The target is a SnoaL-like domain protein from Comamonadaceae, possibly one domain of a longer chain, and the binder is a nanobody of 126 residues, numbered sequentially.

Target: MSDSPHSGLSDAQAAAVQAACASVVARYCHCADAREHAAFAELFAPDGVWTRPGMAMRGRDEIRRFMDARPTDHVTRHVCGSIHVEVIDQGHARGLSYTTVYRDPAYGGTGPAKLVQPQMVVDYRDEFVRIDGRWHIGARHTTVVFSDQA

Starting nanobody: EVQLVESGGGLVQAGDSLRLSCTASGRTSDLRVTAWFRQAPGKEREFVSVINRRVGFTDYADSVRGRFSISADSAKNTVYLQMNSLKPEDTAVYYCAVAKFLRLSERGRPGAYDHWGQGTQVTVSS

Predicted complex (target, then binder):
Amino acid sequence: MSDSPHSGLSDAQAAAVQAACASVVARYCHCADAREHAAFAELFAPDGVWTRPGMAMRGRDEIRRFMDARPTDHVTRHVCGSIHVEVIDQGHARGLSYTTVYRDPAYGGTGPAKLVQPQMVVDYRDEFVRIDGRWHIGARHTTVVFSDQA
Amino acid sequence: EVQLVESGGGLVQAGDSLRLSCTASGRTSDLRVTAWFRQAPGKEREFVSVINRRVGFTDYADSVRGRFSISADSAKNTVYLQMNSLKPEDTAVYYCAVAKFLRLSERGRPGAYDHWGQGTQVTVSS
Repeated sequence: MSDSPHSGLSDAQAAAVQAACASVVARYCHCADAREHAAFAELFAPDGVWTRPGMAMRGRDEIRRFMDARPTDHVTRHVCGSIHVEVIDQGHARGLSYTTVYRDPAYGGTGPAKLVQPQMVVDYRDEFVRIDGRWHIGARHTTVVFSDQA
Repeated sequence: EVQLVESGGGLVQAGDSLRLSCTASGRTSDLRVTAWFRQAPGKEREFVSVINRRVGFTDYADSVRGRFSISADSAKNTVYLQMNSLKPEDTAVYYCAVAKFLRLSERGRPGAYDHWGQGTQVTVSS
């Protein structure tokens, strides 16, 4: 018999939270790569915070503005993995994950994009919150661990 | 400590282009953000453009979007502002400013920046 460390959640309930939060992490990558920036911003809580090296955005409008500033003439894949979700309670969880970003900045529009070294590998440290039955990113702290730029 | 030197200003006619440079020296290793502001006579400094090359972010004031382009050359520790299709209303002293950290909502606030250059005059005649 396993004890639940999750303050009143069963093991099955905790597993469902872990799956939902992992889904948010993956949908972030999809929305970024598909340039679905309104949907991307809605993955964050309405007052969600995204902190990156030297920069922070608060709220969905600022997050959307940051994403809209990305170049439109490239192909990216954010490949997320090593996703760990710690369930805290019915409405809160923490996440740690790695994301590798590939980018072709000069895609010509036919066939596979050019294979190049990853643009970056980042760590995401997340705080997830449940709002109206759905899980969102309340805070995301991004650390660039590897970069193709100095 | 940190010194910023702007250059490239001058007198041009409407429709011309200019490229401004901001070269940083001193303790620059933890600076992440460079912005351009401008100040016309009798007005407050207003935001023009910002770059954070670590995260690949650029932004522009609406009045210059599509005409101005900000870029960086890390080897020269220099940030550029390419100004195309200049108009008389672009006449101002242009300043570069740097910061270690920027909240996006504060990009237009001069007080969010740690160090400032002395400015370079841009004059656009009709």

The site centres on a target loop, P53 and G54, the strand that follows from M55 to R58, and a helix carrying E62, R65, F66 and A69. The nanobody's CDR3 lies along the strand, while CDR2 covers the loop and part of the helix. All structures and binding outcomes here come from computation, not measurement. Each trial mutates the current lead, initially the starting nanobody.

## Trial 1: R54W

R54W in CDR2 is predicted to be harmless, but brings no gain and is not kept. The arginine rests on target P53. With tryptophan the nanobody shifts, and the new residue packs against target R94, R125 and E127 and hydrogen-bonds to the D126 backbone. Binder V55 leaves P53 and binder L104 leaves E62, so the new contacts seem merely to replace old ones.

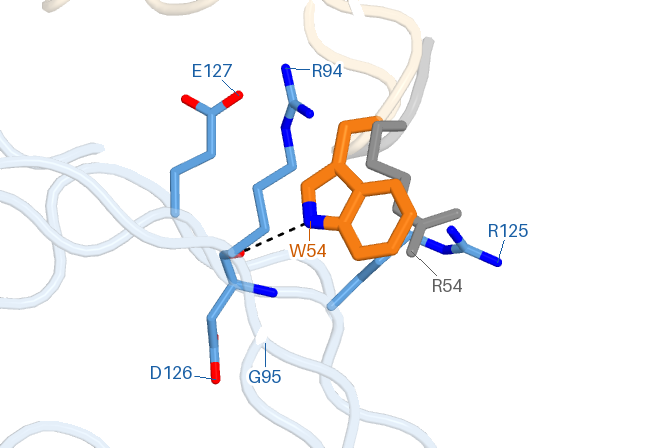
R54W near target R94, R125, D126 and E127, with the old binder laid onto the new pose, the old side chain gray, the new one orange and target residues blue. In every panel, a dashed line is a polar contact in that particular model; the text goes by what most predictions agree on, which may be fewer bonds.

## Trial 2: L102V

With L102V in CDR3, the modelled interaction gets weaker. Leucine and valine both make backbone hydrogen bonds to target G54 and A56, and binder R103 even gains packing on target R58. The contacts do not explain the loss.

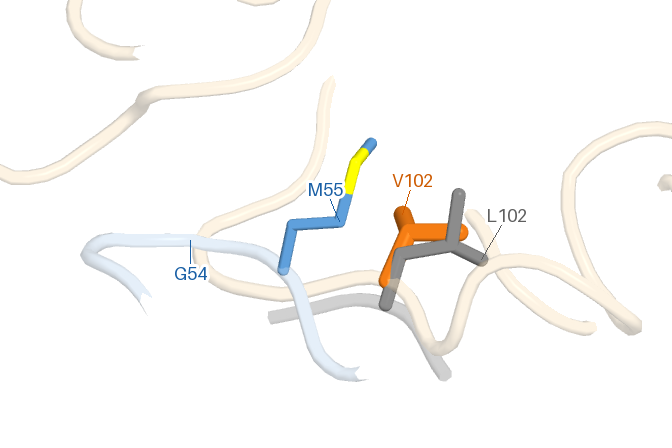
L102V beside target G54 and M55.

## Trial 3: G56D and F57Y

Together, G56D and F57Y in CDR2 are predicted to stabilize the complex, and this variant becomes the current lead. Glycine has no steady contact, whereas aspartate forms a salt bridge with target R103. Tyrosine keeps the phenylalanine's packing on target M55, F66 and A69. In CDR3, the binder's own R103 now packs on target R58 and pairs with E62, and binder L104 reaches F66. The aspartate's bridge is a plausible source of the gain, though neither mutation is tested alone.

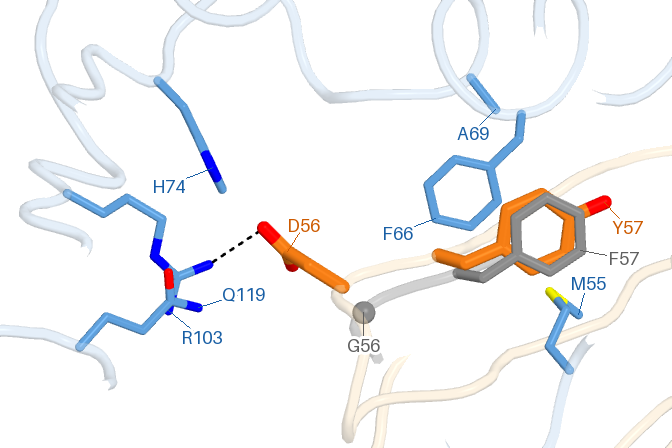
G56D and F57Y among target M55, F66, A69, R103 and Q119.

## Trial 4: R107P

R107P in CDR3 is predicted to be very harmful. The arginine packs on target R65 despite their like charges, and with proline no reliable pose emerges. Proline removes that packing, but also restricts the backbone and lacks an amide hydrogen, so it may distort the loop.

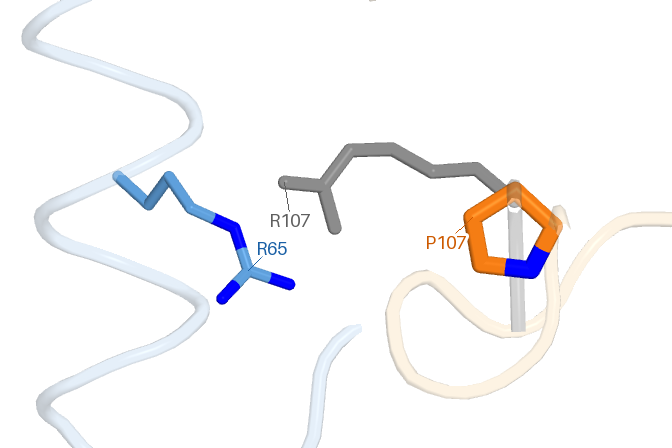
R107P next to target R65.

## Trial 5: R32P and D56G

Combining R32P in CDR1 with the reversion D56G gives a design that is inferior by the score. Proline only grazes target G54, where the arginine packs, and glycine gives up the salt bridge to target R103. Binder R103 also loses target R58 and E62. Small gains along target G54 and M55 apparently do not compensate, and either mutation could be responsible.

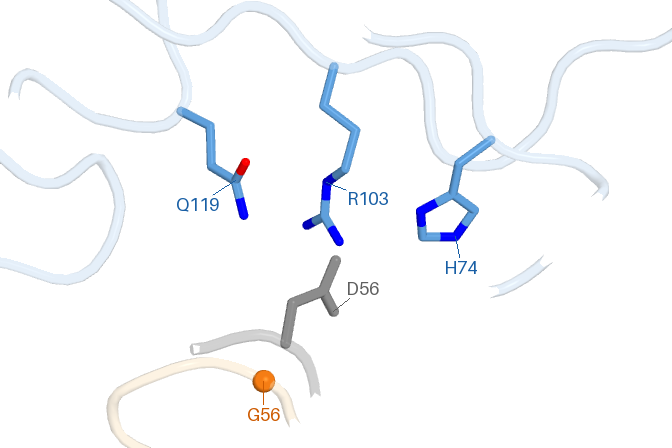
D56G near target H74, R103 and Q119.

## Trial 6: L102P and R107H

The CDR3 pair L102P and R107H is predicted to destabilize the complex severely. In the current lead, L102 bonds through its backbone to target G54 and A56, and R107 lies on target R65; the variant has no dependable pose. Proline cannot donate a backbone hydrogen bond, which makes it a natural suspect, but the histidine's share is unknown.

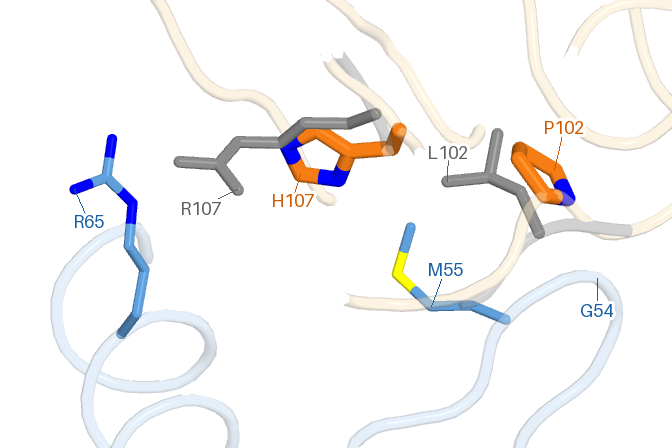
L102P and R107H laid onto the earlier pose, by target G54, M55 and R65.

## Trial 7: R54W and D56G

The modelled interaction gets weaker when R54W accompanies D56G. The arginine only brushes target P53 and M120, while tryptophan again finds R94, R125 and the D126 backbone, in a different pose. Glycine forfeits the bridge to target R103. Since R54W alone is neutral in the starting design, losing the aspartate is the likelier cause.

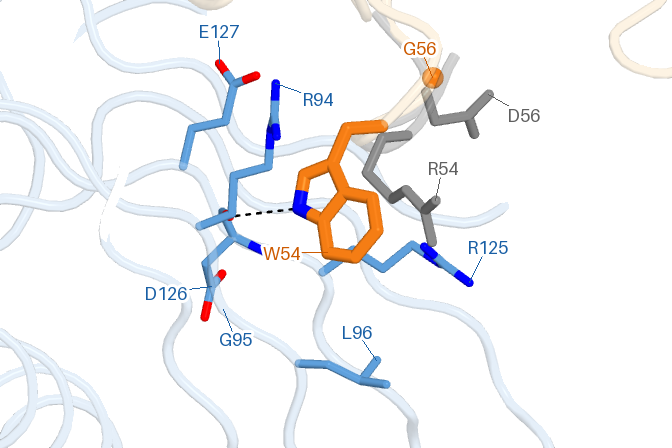
R54W and D56G with target R94, R125, D126 and E127, the old binder laid onto the new pose.

## Trial 8: F101H and R107Q

F101H with R107Q, both in CDR3, is predicted to be harmful. Phenylalanine covers target T51, G54, M55 and A56; the smaller, more polar histidine keeps G54 and M55 and adds a hydrogen bond to the M55 backbone. Glutamine makes no lasting contact, removing both the repulsion and the packing at target R65. Lost packing at either position could account for the result. A pose survives without R107's contact, which suggests that proline there disturbs the loop itself.

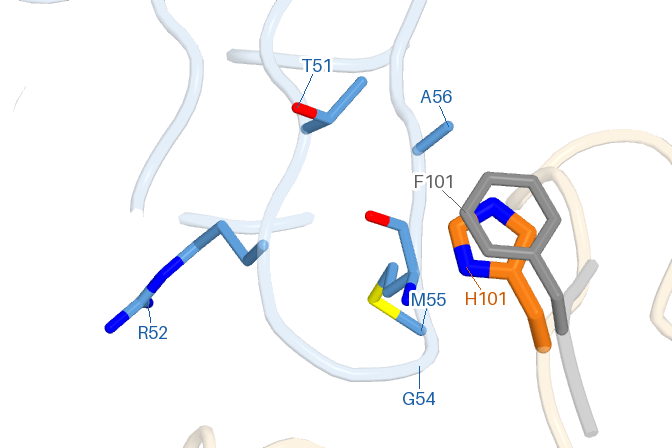
F101H against target T51, G54, M55 and A56.

## Trial 9: L102D and S105T

Mutating CDR3 with L102D and S105T leaves the design far inferior by the score. L102 normally pairs with the backbone of target G54 and A56, and S105 hydrogen-bonds to target E62, but the variant cannot be placed with confidence. A charge against the target strand may be costly, or threonine's extra methyl may crowd the loop; this trial cannot separate them.

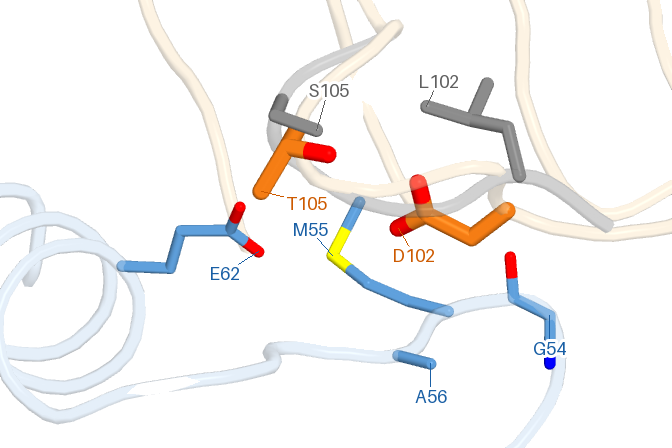
L102D and S105T laid onto the earlier pose, near target G54, A56 and E62.

## Trial 10: S105D

On its own, S105D is predicted to destabilize the complex greatly. The serine's hydroxyl can donate a hydrogen bond to target E62, whereas aspartate would bring a negative charge up to that glutamate. No trustworthy pose results, so repulsion is a reasonable inference without a structure to support it.

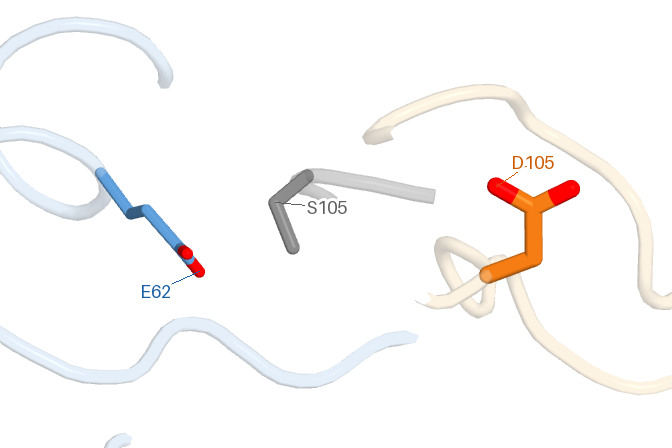
S105D laid onto the earlier pose beside target E62.

## Trial 11: R54E and Y57E

With R54E and Y57E in CDR2, the modelled interaction gets much weaker. The nanobody adopts another pose, in which E54 trades the arginine's glancing contact with target P53 and M120 for a salt bridge to R125. E57 pairs with target R58 and packs on V49 and T51, abandoning the tyrosine's place on M55, F66 and A69. That hydrophobic patch is a poor home for a carboxylate, and the new bridges seem not to repay leaving it.

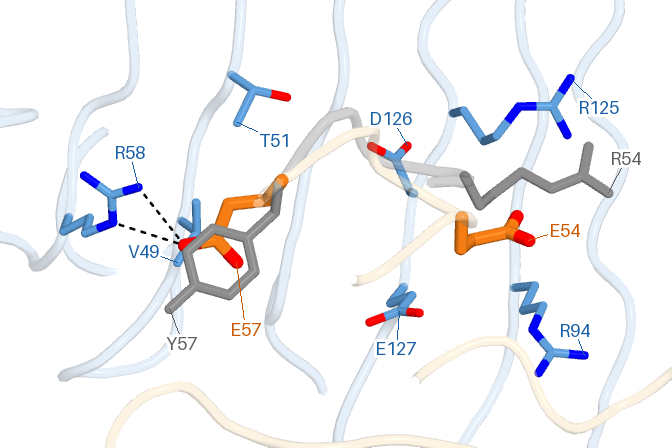
R54E and Y57E with target V49, T51, R58, R94 and R125, the old binder laid onto the new pose.

## Trial 12: L104W

L104W in CDR3 is predicted to be harmless, with no advantage, so leucine stays. Tryptophan keeps the backbone bond to target A56 and the packing on M57, R65 and F66, and adds M55. Binder V33 and L102 gain packing too. However, binder V55 loses target F66, Y57 loses A69, and D59 loses its salt bridge to target R65. The bulky ring may cost its neighbours as much as it contributes.

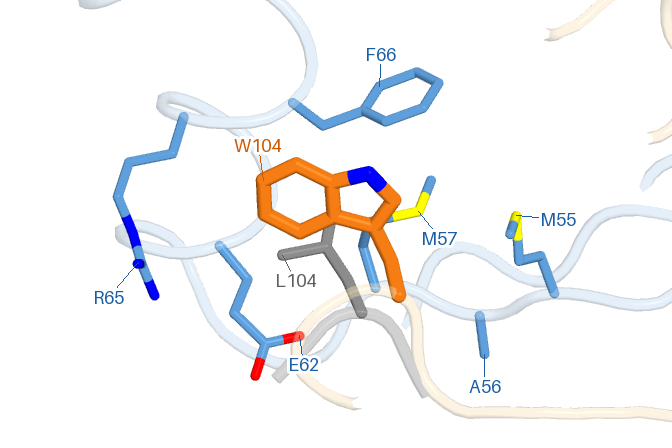
L104W among target M55, M57, R65 and F66.

## Trial 13: R32P and R107P

Placing prolines in CDR1 and CDR3, R32P and R107P, is predicted to be highly harmful. The arginines pack on target G54 and R65, respectively, and without them no convincing pose is found. R107P does this alone, so we learn little about position 32.

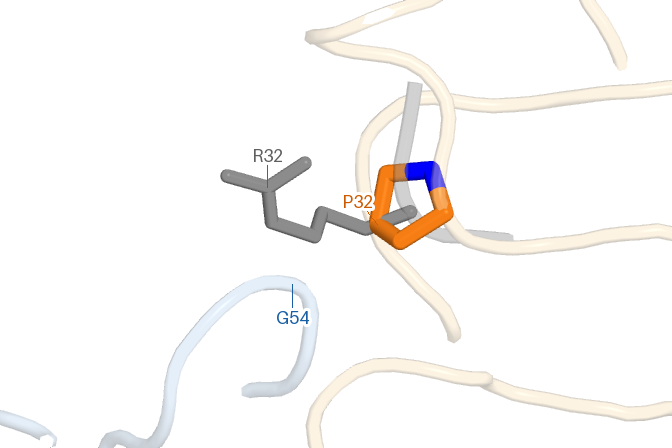
R32P beside target G54.

## Trial 14: N52W and L104Y

N52W in CDR2 with L104Y in CDR3 is markedly inferior by the score. Asparagine hydrogen-bonds to the backbone of target P53; tryptophan bonds to the G54 backbone instead and packs on G54 and M55. Tyrosine keeps the leucine's contacts and adds target M55 and E62. But the pose shifts: binder V55 loses target F66, Y57 loses M55, and D59 loses target R65. Large rings converging on M55 may overcrowd the interface, though neither can be blamed individually.

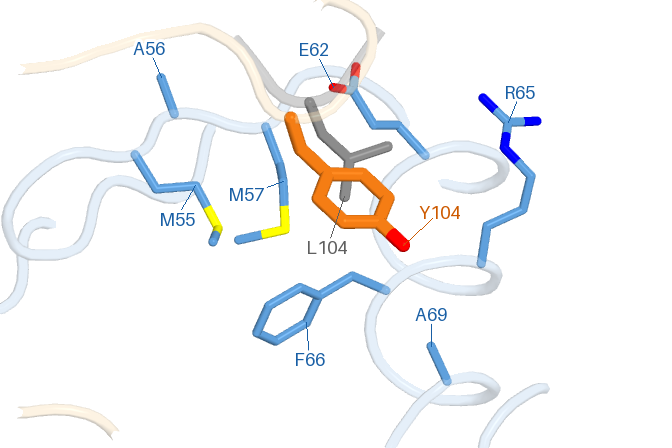
L104Y among target M55, M57, E62, R65 and F66.

## Trial 15: L104F

With L104F, the modelled interaction gets stronger, and the variant becomes the current lead. Phenylalanine retains the backbone bond to target A56 and extends the leucine's packing on M57, R65 and F66 to M55 and E62. Binder L102 gains M55, and binder R54 hydrogen-bonds to the target A150 backbone. Binder R103 lets go of R58 and E62, and S105 of E62, so those contacts appear dispensable.

Phenylalanine seems to fill the space between strand and helix without displacing CDR2 as tryptophan does. Tyrosine touches the same residues, so its poor showing may owe something to N52W or to its hydroxyl.

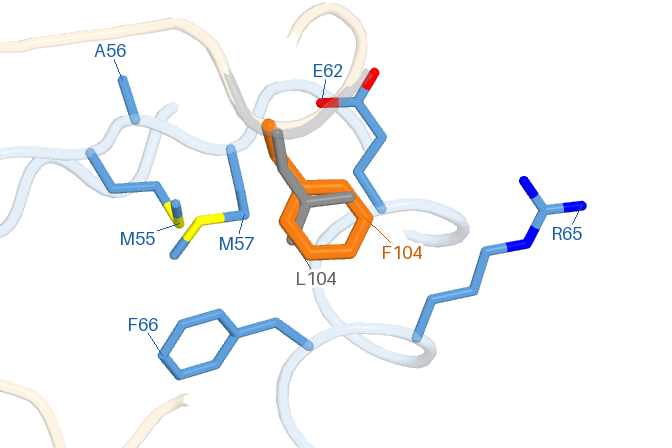
L104F among target M55, M57, E62, R65 and F66.

## Trial 16: R54F and R103D

R54F in CDR2 plus R103D in CDR3 is predicted to be helpful, and both pass into the current lead. Binder R103 hardly touches target A56, whereas aspartate forms a salt bridge with target R58. At position 54, the arginine's packing on target P53 and V144 and its bond to A150 give way to light contact with P53, M120 and Q149. The charge reversal facing R58 is the more persuasive explanation, but it is not isolated.

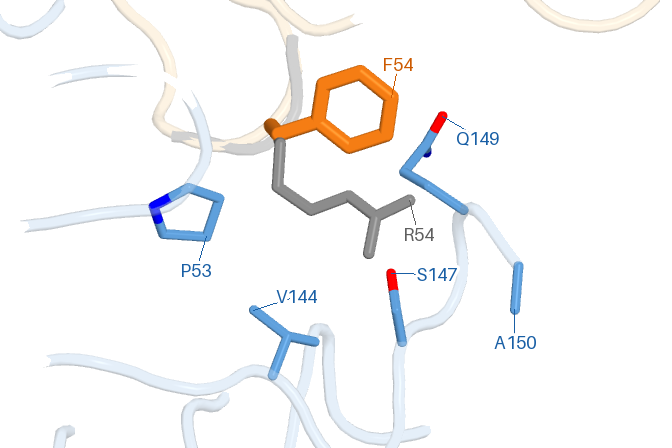
R54F near target P53, V144, Q149 and A150.

## Trial 17: F101Y and L102H

The adjacent mutations F101Y and L102H are predicted to destabilize the complex considerably. Tyrosine keeps target G54, M55 and A56 but loses T51. Histidine preserves the backbone bonds to G54 and A56 but not the leucine's packing on M55. Binder V33 also leaves G54, and R53 loses its hydrogen bond to target Q149. Both side chains become more polar, which probably suits this stretch of strand poorly.

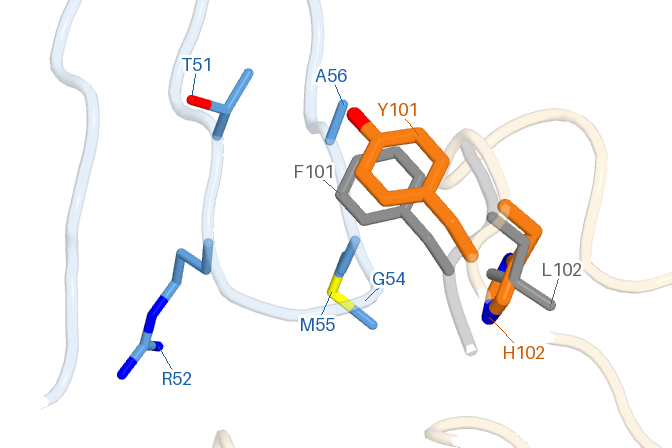
F101Y and L102H along target T51, G54, M55 and A56.

## Trial 18: V33Y and D56E

After V33Y in CDR1 and D56E in CDR2, the modelled interaction gets far weaker. Tyrosine extends the valine's packing from target G54 to M55. Glutamate keeps the salt bridge to target R103 and packs against it, but drops the aspartate's hydrogen bond to Q119. Binder R32 loses P53 and G54, and N52 loses its bond to P53. Either larger side chain might be easing the nanobody off the target loop.

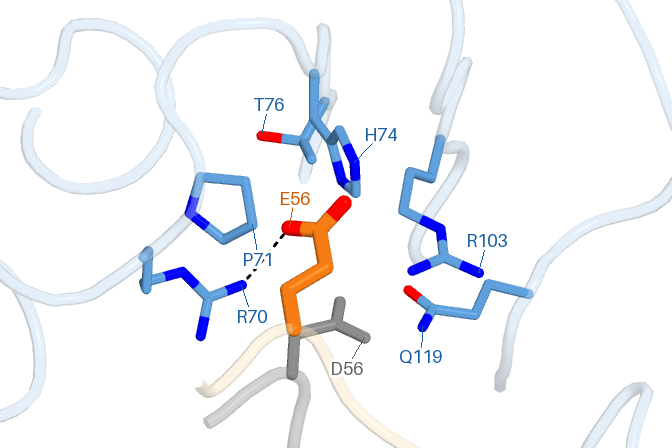
D56E near target H74, R103 and Q119.

## The design and its target

The best design is that of trial 16, carrying R54F, G56D, F57Y, R103D and L104F. It is far superior to the start by the score, and its interface is predicted with confidence.

Final nanobody: EVQLVESGGGLVQAGDSLRLSCTASGRTSDLRVTAWFRQAPGKEREFVSVINRFVDYTDYADSVRGRFSISADSAKNTVYLQMNSLKPEDTAVYYCAVAKFLDFSERGRPGAYDHWGQGTQVTVSS

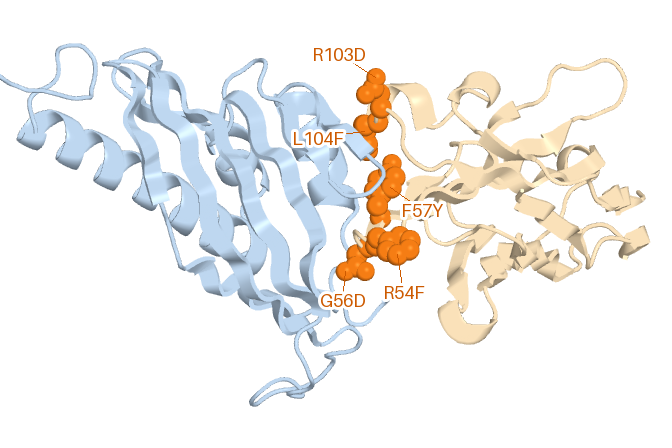
The final complex, with the target pale blue, the binder pale orange and the side chains that differ from the start as orange spheres.

The predictions favor a CDR3 that pairs its backbone with target G54 and A56, through binder positions 102 and 104, and surrounds those bonds with hydrophobic side chains. That means phenylalanine at 101 over T51 and the strand, leucine at 102 on M55, and phenylalanine at 104 between M57 and the helix. CDR2 completes the cover with V55 and an aromatic ring at 57 on target M55, F66 and A69, while binder R32, V33 and N52 hold the target loop at P53 and G54.

Around this core, the favored designs place aspartates opposite target arginines: binder D56 at R103 and Q119, and binder D103 at R58. Both arrive with a partner mutation, so their individual worth is inferred. Position 54 appears more tolerant, although tryptophan or glutamate there comes with an altered pose.

The predictions argue against proline at 107, aspartate at 105 near target E62, and even valine at 102. With less certainty, since they come from paired mutations, they also disfavor more polar residues at 101 and 102, a charge at 57, and extra bulk at 33, 52 or 56. New contacts seem to help mainly when the hold on the target's loop, strand and helix stays intact.